Side-chain replacements in an antibody against a DUF6894 protein

The target is a DUF6894 domain-containing protein from Nitrobacteraceae, possibly a single domain of it: MPRYYFHILNGKMLIDDVGVEVADTEAAKLEAVKYAGNVLTSEHPTDMWKGIPWELKVTDGPSPKEGRTLLTLTLTAEINPT

The starting antibody Fv, with heavy (HC) and light (LC) chains each numbered sequentially, is: VH: QVQLQESGAEVMKPGASVKISCKATGYSFTYSDMEWVKQRPGHGLEWIGEIVPYFGSTYYNEKFKGKATFTADTSSNTAYMQLSSLTSEDSAVYYCARSLLGNAYWGQGTTLTVSS VL: DIELTQSPATLSVTPGDSVSLSCRASQSVILILHWYQQKSHESPRLLIKYADDLASGIPSRFSGSGSGTDFTLSINSVETEDFGMYFCQQSFGFTSTFGGGTKLEIK

Predicted structure:
């Protein structure tokens, strides 16, 4: 099974150098959504309200420099004008 | 209520190894990164690195590679830092800290004294 | 590594004075810059996160400003419990660094 690495990038870089073996890209999408949801509910980042995107990147190597990026989840936030 | 409880003070001889623990309560330990910080008199605060307990993934400040090793036990919500090949320069207060959206939470600190 | 330079190293003031502490980064950290207070024999206490967000439970006399490379912590009307060390921390990118600190002391 391929091994994919799940990095969180919101200005600060949380690098996954261990990874998870998953069956394919569709399984990696599911894992990405699951991990993102758990992190966001645990961390409650406020920096995205200041215009810093919250990103989760899935790569095929143990760092963003060493692997190809396969998937990116991006969360942005804004307060709309009234 | 978030709490980070570190293990007690240690007095060690040069060349030994020590393992400092940090037990977390009151938040999702598994999905939050845990940071480790060193403080020596006259040297301020130094970031050692971090661990993400879910994957066991680690990132070290280059200065501390080979010196510090992080682990986490998600069943006991406890993070560990091992310091190897101790010298007098390792004498310091060591903090675990959780970065978080509302507040950073810090352990009470573990004083390590390395002397012959 | 991103170096943080805090100035002044020591600031001597009388209670009731208003003060500003500077933190300058060697390269842009956008707004990923935090301020801590540390009193003798205590763990650091978060004051300001992400340049200007007041942390929970921190008095409103504390405020932060700045972005990019230049950041300021302001204390409006210093109180006796405010004396101690103040550190900035950046967490942009792979590593984190702390400034050397500013000691706020009674004149």
């Amino acid at each position: 099974m391929p091994r994919y690495y799940f990095h969180i990038l919101n200005g600060k870089m949380l690098i996954d150098d261990v990874g998870v073996e998953v069956a394919d890209t569709e399984a990696a999408k599911l894992e990405a959504v699951k991990y993102a949801g758990n992190v966001l509910t645990s961390e409650h980042p406020t920096d995205m309200w200041k215009g810093i995107p919250w990103e989760l990147k899935v790569t095929d190597g143990p760092s963003p420099k060493e692997g190809r990026t396969l998937l990116t989840l991006t969360l942005t936030a804004e307060i709309n004008p009234t | 209520q978030v709490q980070l409880q570190e293990s007690g003070a240690e007095v060690m001889k040069p060349g030994a190894s020590v393992k400092i623990s940090c037990k977390a309560t009151g938040y999702s330990f598994t999905y939050s990164d845990m940071e480790w910080v060193k403080q020596r008199p006259g040297h301020g605060l130094e970031w050692i690195g971090e661990i993400v307990p879910y994957f066991g993934s680690t990132y070290y400040n280059e200065k501390f590679k080979g010196k510090a090793t992080f682990t986490a036990d998600t069943s006991s919500n406890t993070a560990y830092m091992q310091l190897s090949s101790l010298t007098s320069e390792d004498s310091a207060v060591y903090y675990c800290a959780r970065s978080l959206l509302g507040n950073a939470y810090w352990g009470q600190g573990t004083t390590l004294t390395v002397s012959s | 590594d991103i170096e943080l330079t805090q100035s002044p190293a020591t600031l001597s003031v009388t209670p009731g004075d208003s003060v500003s502490l500077s933190c300058r980064a060697s390269q842009s950290v956008i707004l990923i810059l935090h301020w801590y207070q540390q009193k003798s024999h205590e763990s650091p206490r978060l004051l300001i996160k992400y340049a200007d967000d007041l942390a929970s439970g921190i008095p409103s006399r504390f405020s932060g400003s700045g972005s990019g490379t230049d950041f300021t912590l302001s204390i409006n009307s210093v109180e006796t419990e405010d004396f101690g060390m103040y550190f900035c921390q950046q967490s942009f990118g792979f590593t984190s660094t702390f400034g050397g600190g500013t000691k706020l002391e009674i004149k």

Every structure and binding outcome here comes from prediction, and nothing has been measured.

The first variant is HC S28G + LC Y50F. HC S28 grazes target S42, while LC Y50 rests against target D47 and K50. The pair is predicted to be strongly deleterious, and the starting design remains the current lead. The variant cannot be placed reliably on the target, so no contacts show which replacement is responsible.

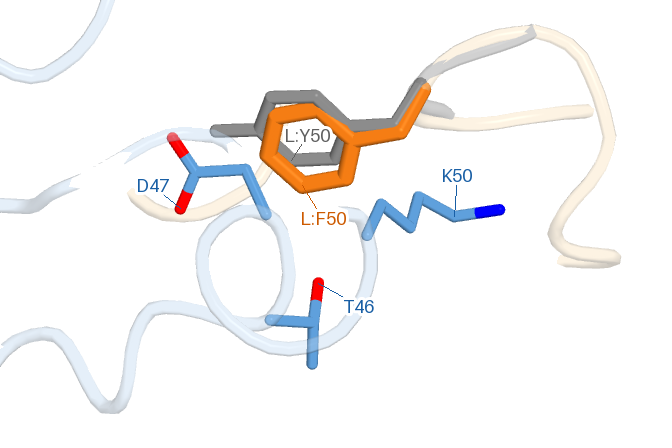
LC Y50F overlaid on the earlier pose near target T46, D47 and K50, with the old side chain gray, the new one orange and the target blue. These views use one predicted model apiece and draw its polar contacts as dashes; a bond that most other predictions lack is treated as absent in the text.

LC S91D alters a CDR-L3 serine that only brushes target G11 and K12. This replacement is predicted to be beneficial and becomes the current lead. The aspartate lies against target K12 and forms a salt bridge with it. That lysine already pairs with acidic HC residues, including E35 and E50, and another carboxylate plausibly helps accommodate its charge.

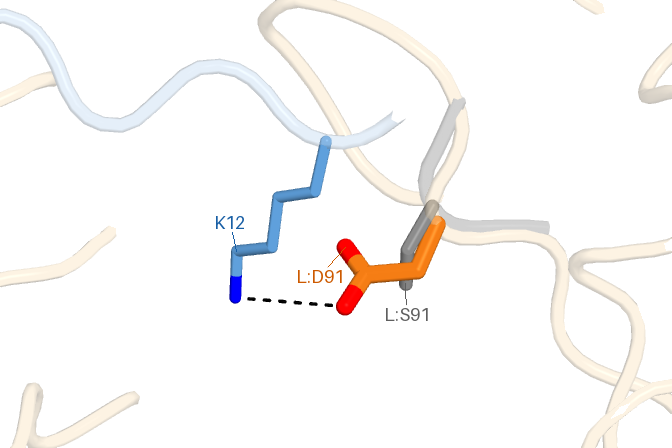
LC S91D beside target K12.

In HC Y54I + HC L101I, the CDR-H2 tyrosine being replaced hydrogen-bonds to target E31 and leans on target Y35. The CDR-H3 leucine makes glancing contact with target E43, H44 and T46. The predicted effect is strongly deleterious. HC I54 still meets target Y35 and HC I101 reaches target P45, but the bond to target E31 is gone. Elsewhere, HC Y59 gains target I15 and HC Y31 loses target V39. Isoleucine cannot supply the tyrosine's hydrogen bond, a possible cost, though either replacement could contribute.

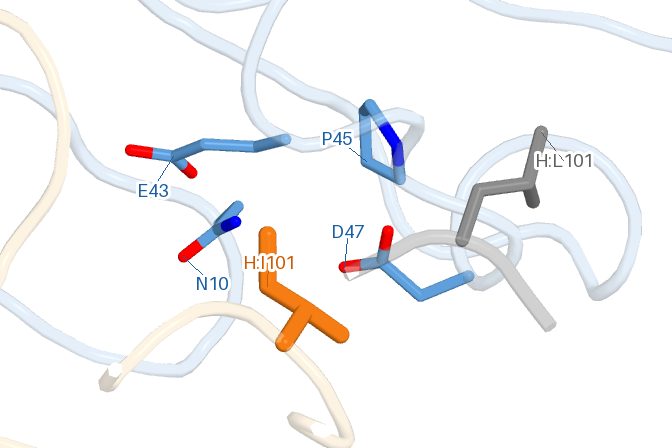
HC L101I with target N10, E43, P45 and D47, the old binder overlaid on the new pose.

HC L101Y + LC Y50S replaces the same loosely engaged leucine, along with the CDR-L2 tyrosine beside target D47 and K50. Together they are predicted to be beneficial, and both join LC D91 in the current lead. HC Y101 hydrogen-bonds to target N10 and lies against target N10, E43 and P45. LC S50 hydrogen-bonds to target D47 and makes a backbone hydrogen bond with target K50. Although HC S32 loses its bond to target S42, both new residues appear to suit this polar surface. Their shares of the gain cannot be separated.

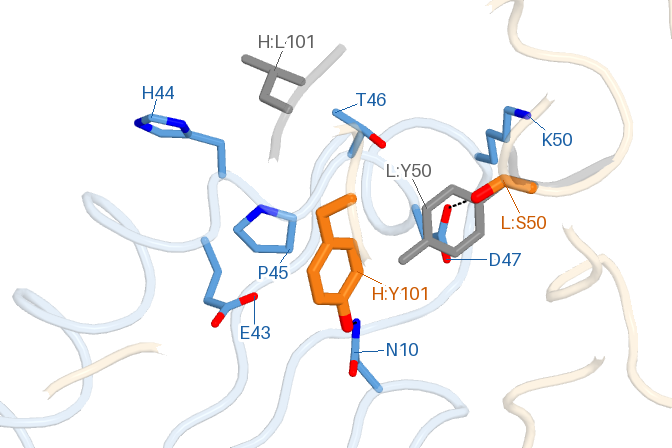
HC L101Y and LC Y50S with target N10, E43 to D47 and K50, the old binder overlaid on the new pose.

LC D91S removes the aspartate that forms a salt bridge with target K12. The change is predicted to be neutral, and the current lead keeps D91. Serine makes only faint contact with the lysine. A bridge that seemed useful earlier is thus dispensable here, perhaps because the HC carboxylates suffice once the nearby contacts have changed.

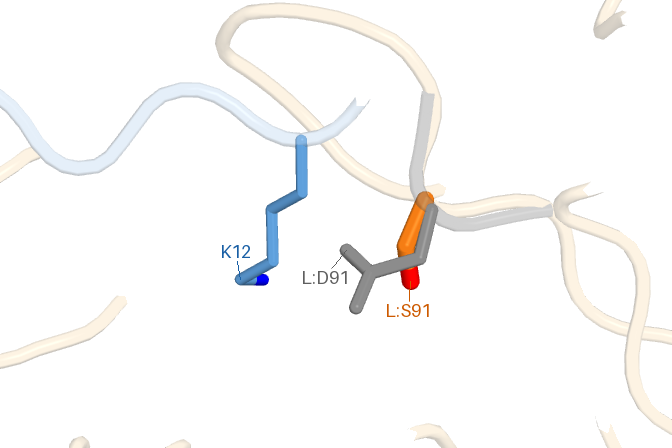
LC D91S beside target K12.

HC S32H + LC I32F enlarges a residue in each chain. HC S32 hydrogen-bonds to target E43, and LC I32 skims target N10, G11, D47 and I52. The prediction for this variant is deleterious. The histidine meets target V39 and bonds to target S42, while the phenylalanine settles against target N10, G11 and I52. HC R98 trades its bond to the target S42 backbone for a salt bridge with target E43, LC I30 loses target I52, and LC D91 loses its salt bridge. The added bulk may gain local contact by unsettling its neighbors.

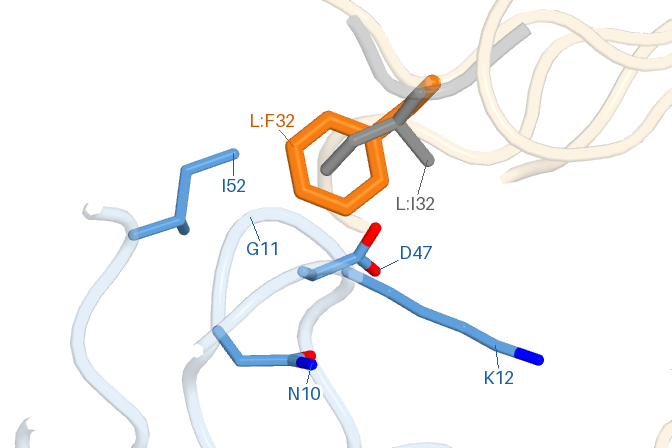
LC I32F among target N10, G11, K12, D47 and I52.

Next comes HC L100I + LC F94L. HC L100 scarcely reaches target E43, and LC F94 in CDR-L3 covers target M13 and I15. This combination is predicted to be beneficial, so both replacements enter the current lead. HC I100 has no persistent target contact, LC L94 keeps the same partners, and HC S32 regains its bond to target S42. Leucine may fit the two aliphatic target side chains more comfortably, or isoleucine may adjust CDR-H3, but the contacts do not settle the cause.

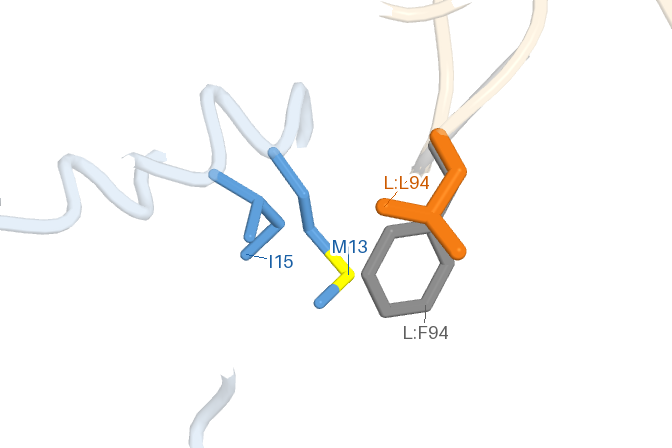
LC F94L against target M13 and I15.

HC S32G strips the side chain from a CDR-H1 serine that now hydrogen-bonds to target S42 and E43. Its predicted effect is neutral, leaving the current lead in place. Glycine bonds to target E43 through the backbone. HC Y101 shifts from target E43 to H44, while HC R98 and LC K49 lose their bonds to target S42 and T46, respectively. This polar network seems able to rearrange at little cost.

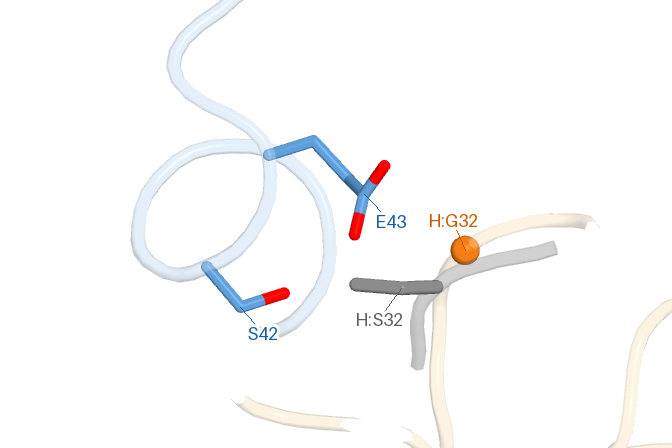
HC S32G near target S42 and E43.

HC Y31W + HC F55L changes two aromatic residues. HC Y31 lies along a target helix at Y35, N38 and V39, and HC F55 nestles among target F6, D16, V20 and Y35. The variant is predicted to be strongly deleterious, and no dependable binding arrangement emerges. Tryptophan may be too large against the helix, or leucine may fill the largely hydrophobic site less well than a flat ring. Both explanations remain conjecture.

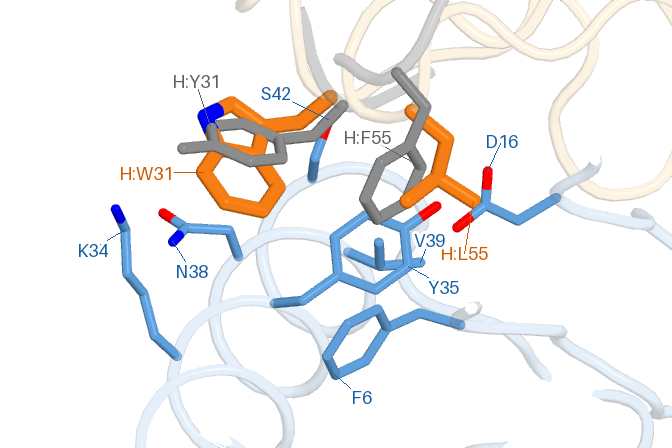
HC Y31W and HC F55L overlaid on the earlier pose near target F6, D16, K34, Y35, N38, V39 and S42.

In HC F29I + LC L31I, the phenylalanine has no lasting target contact, whereas the CDR-L1 leucine sits against target D47, K50 and I52. The prediction is neutral, and neither replacement is kept. HC I29 also stays clear of the target, and LC I31 retains target K50 and I52. A similarly sized hydrocarbon side chain apparently serves well enough against the isoleucine and the lysine's aliphatic stem.

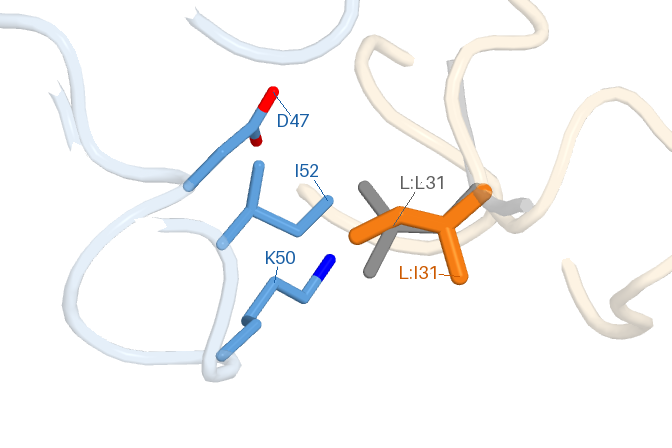
LC L31I beside target D47, K50 and I52.

HC S99G + HC G102R alters CDR-H3, where S99 grazes target E43 and G102 shares a backbone-to-backbone hydrogen bond with it. The pair is predicted to be neutral, so the current lead stands. HC G99 still grazes target E43, but HC R102 finds no consistent partner. The bond to target S42 passes from HC S32 to HC S28. A positive charge near an acidic surface evidently need not form a salt bridge, and the HC G102 bond appears expendable.

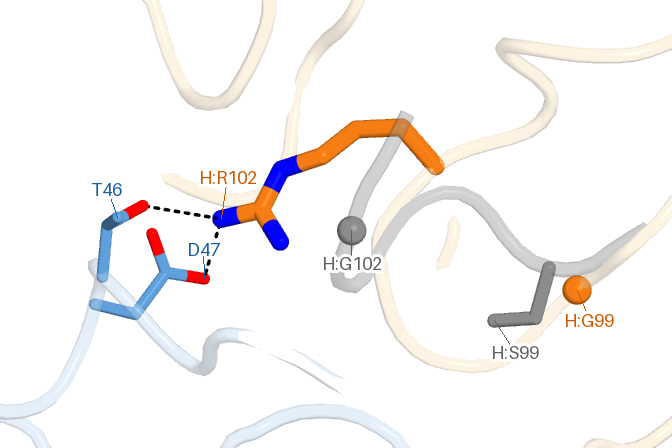
HC G102R and HC S99G near target T46 and D47, the old binder overlaid on the new pose.

HC Y101L + LC S50Y restores two starting residues. In the current lead, HC Y101 contacts target N10 and E43, and LC S50 hydrogen-bonds to target D47 and K50. Reverting them is predicted to be deleterious. The leucine meets target H44 instead, and the tyrosine rests on target D47 and K50 without the serine's bonds. LC K49 also loses its bond to target T46. These losses seem to outweigh relief of a like-charge approach between LC D53 and target D47. The result supports HC Y101 and LC S50 as a pair.

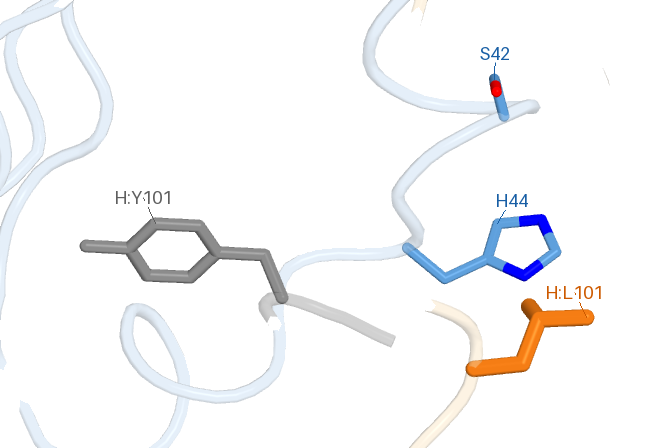
HC Y101L near target S42 and H44, the old binder overlaid on the new pose.

LC L31N + LC L94F replaces one leucine lying against target D47, K50 and I52 and another against target M13 and I15. A strongly deleterious effect is predicted. LC F94 keeps its partners, but LC N31 makes only marginal contact with its own, and HC S32 loses its bond to target S42. Since phenylalanine served in earlier leads, the likelier problem is polar asparagine covering target I52 poorly, though this variant does not isolate it.

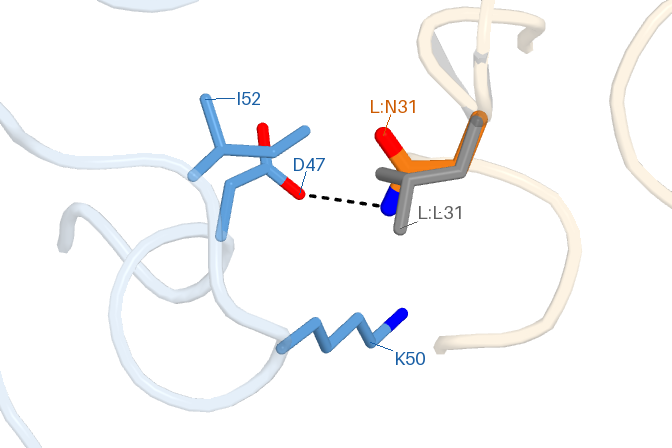
LC L31N beside target D47, K50 and I52.

HC F55T + LC L31I revisits the ring among target F6, D16, V20 and Y35 and the leucine by target D47, K50 and I52. This variant is predicted to be strongly deleterious and yields no trustworthy complex. LC L31I appeared in a neutral variant, so suspicion falls on HC F55T. Small, polar threonine would probably leave the site underfilled, consistent with the earlier result involving HC F55L.

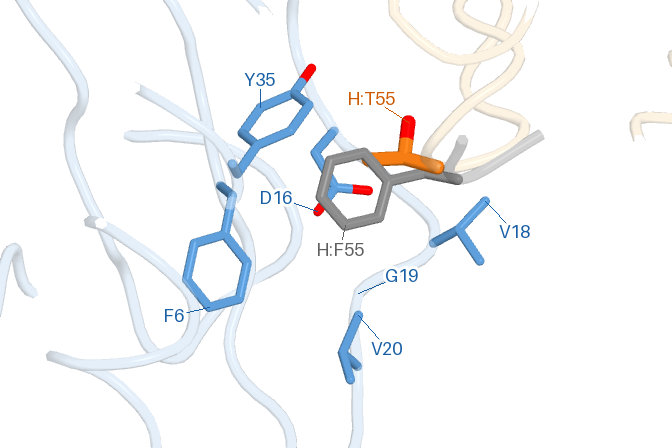
HC F55T overlaid on the earlier pose near target F6, D16, V18, G19, V20 and Y35.

In HC V52G + LC G93S, the valine touches target L14, and the glycine forms backbone-to-backbone hydrogen bonds with target G11 and M13. The outcome is predicted to be deleterious. Neither new residue holds a stable target contact, and HC S32 and Y101 both lose target E43, although HC T58 gains a backbone bond to target D17. Removing valine may uncover target L14, while serine may disfavor the close backbone approach that glycine allows.

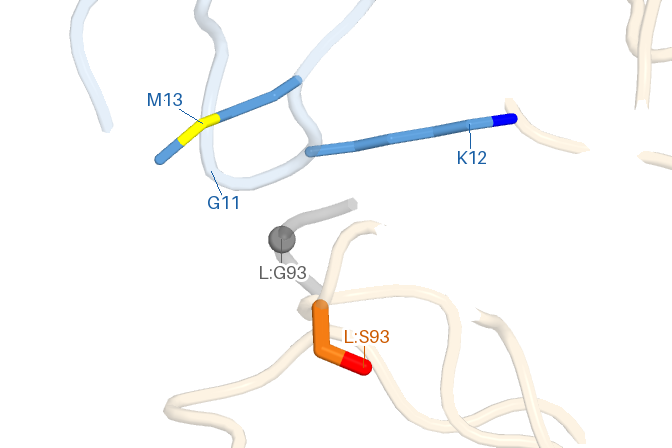
LC G93S beside target G11, K12 and M13.

HC S28T + HC Y101N changes the serine that brushes target S42 and the tyrosine against target N10 and E43. The two are predicted to be strongly deleterious together. HC T28 touches the target just as lightly, while HC N101 gives up the ring's contacts and hydrogen-bonds to target T46, which LC K49 releases. HC Y31 gains a bond to target N38. These new bonds may not compensate for a large side chain, though a cost at HC 28 cannot be excluded.

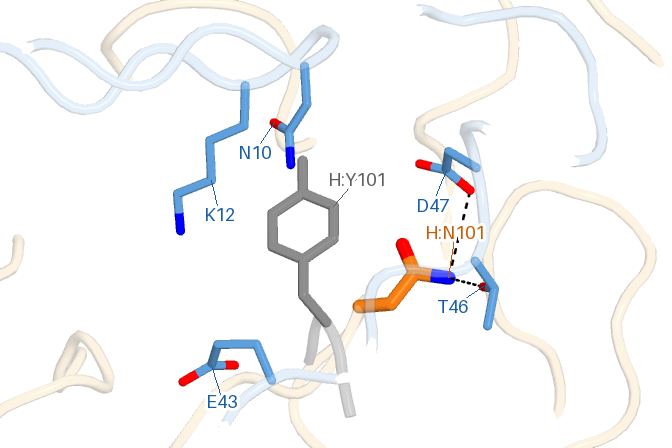
HC Y101N near target N10, K12, E43, T46 and D47.

The best design overall carries HC L100I + HC L101Y + LC Y50S + LC S91D + LC F94L. It is predicted to be far better than the start, with a confidently modelled interface. Its sequence is: VH: QVQLQESGAEVMKPGASVKISCKATGYSFTYSDMEWVKQRPGHGLEWIGEIVPYFGSTYYNEKFKGKATFTADTSSNTAYMQLSSLTSEDSAVYYCARSIYGNAYWGQGTTLTVSS VL: DIELTQSPATLSVTPGDSVSLSCRASQSVILILHWYQQKSHESPRLLIKSADDLASGIPSRFSGSGSGTDFTLSINSVETEDFGMYFCQQDFGLTSTFGGGTKLEIK

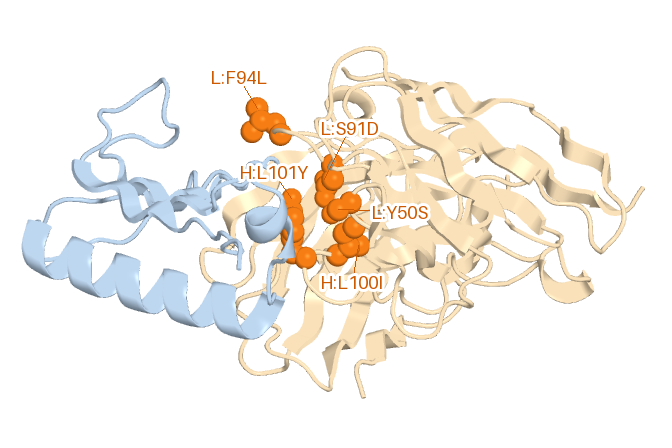
The whole final complex, with the target pale blue, the binder pale orange and side chains that differ from the start as orange spheres.

The predictions favor aromatic residues around target Y35: HC F55 reaching target F6 and V20, HC Y31 along the helix, and HC Y54 bonding to target E31. At the target loop from N10 to I15, they favor carboxylates around target K12 (HC E35 and E50, with LC D91 optional), hydrophobic cover from HC V52 and LC L94, and glycine at LC 93 for backbone pairing. From target E43 to I52, they favor tyrosine at HC 101 together with serine at LC 50, and leucine or isoleucine at LC 31, while LC D52 and D53 pair with target K50.

They argue against shrinking HC 55, 54 or 101, making LC 31 polar, enlarging position 32 in both chains, and changing HC V52 and LC G93 together. Most of this evidence comes from paired replacements, so preferences at single positions remain inferences.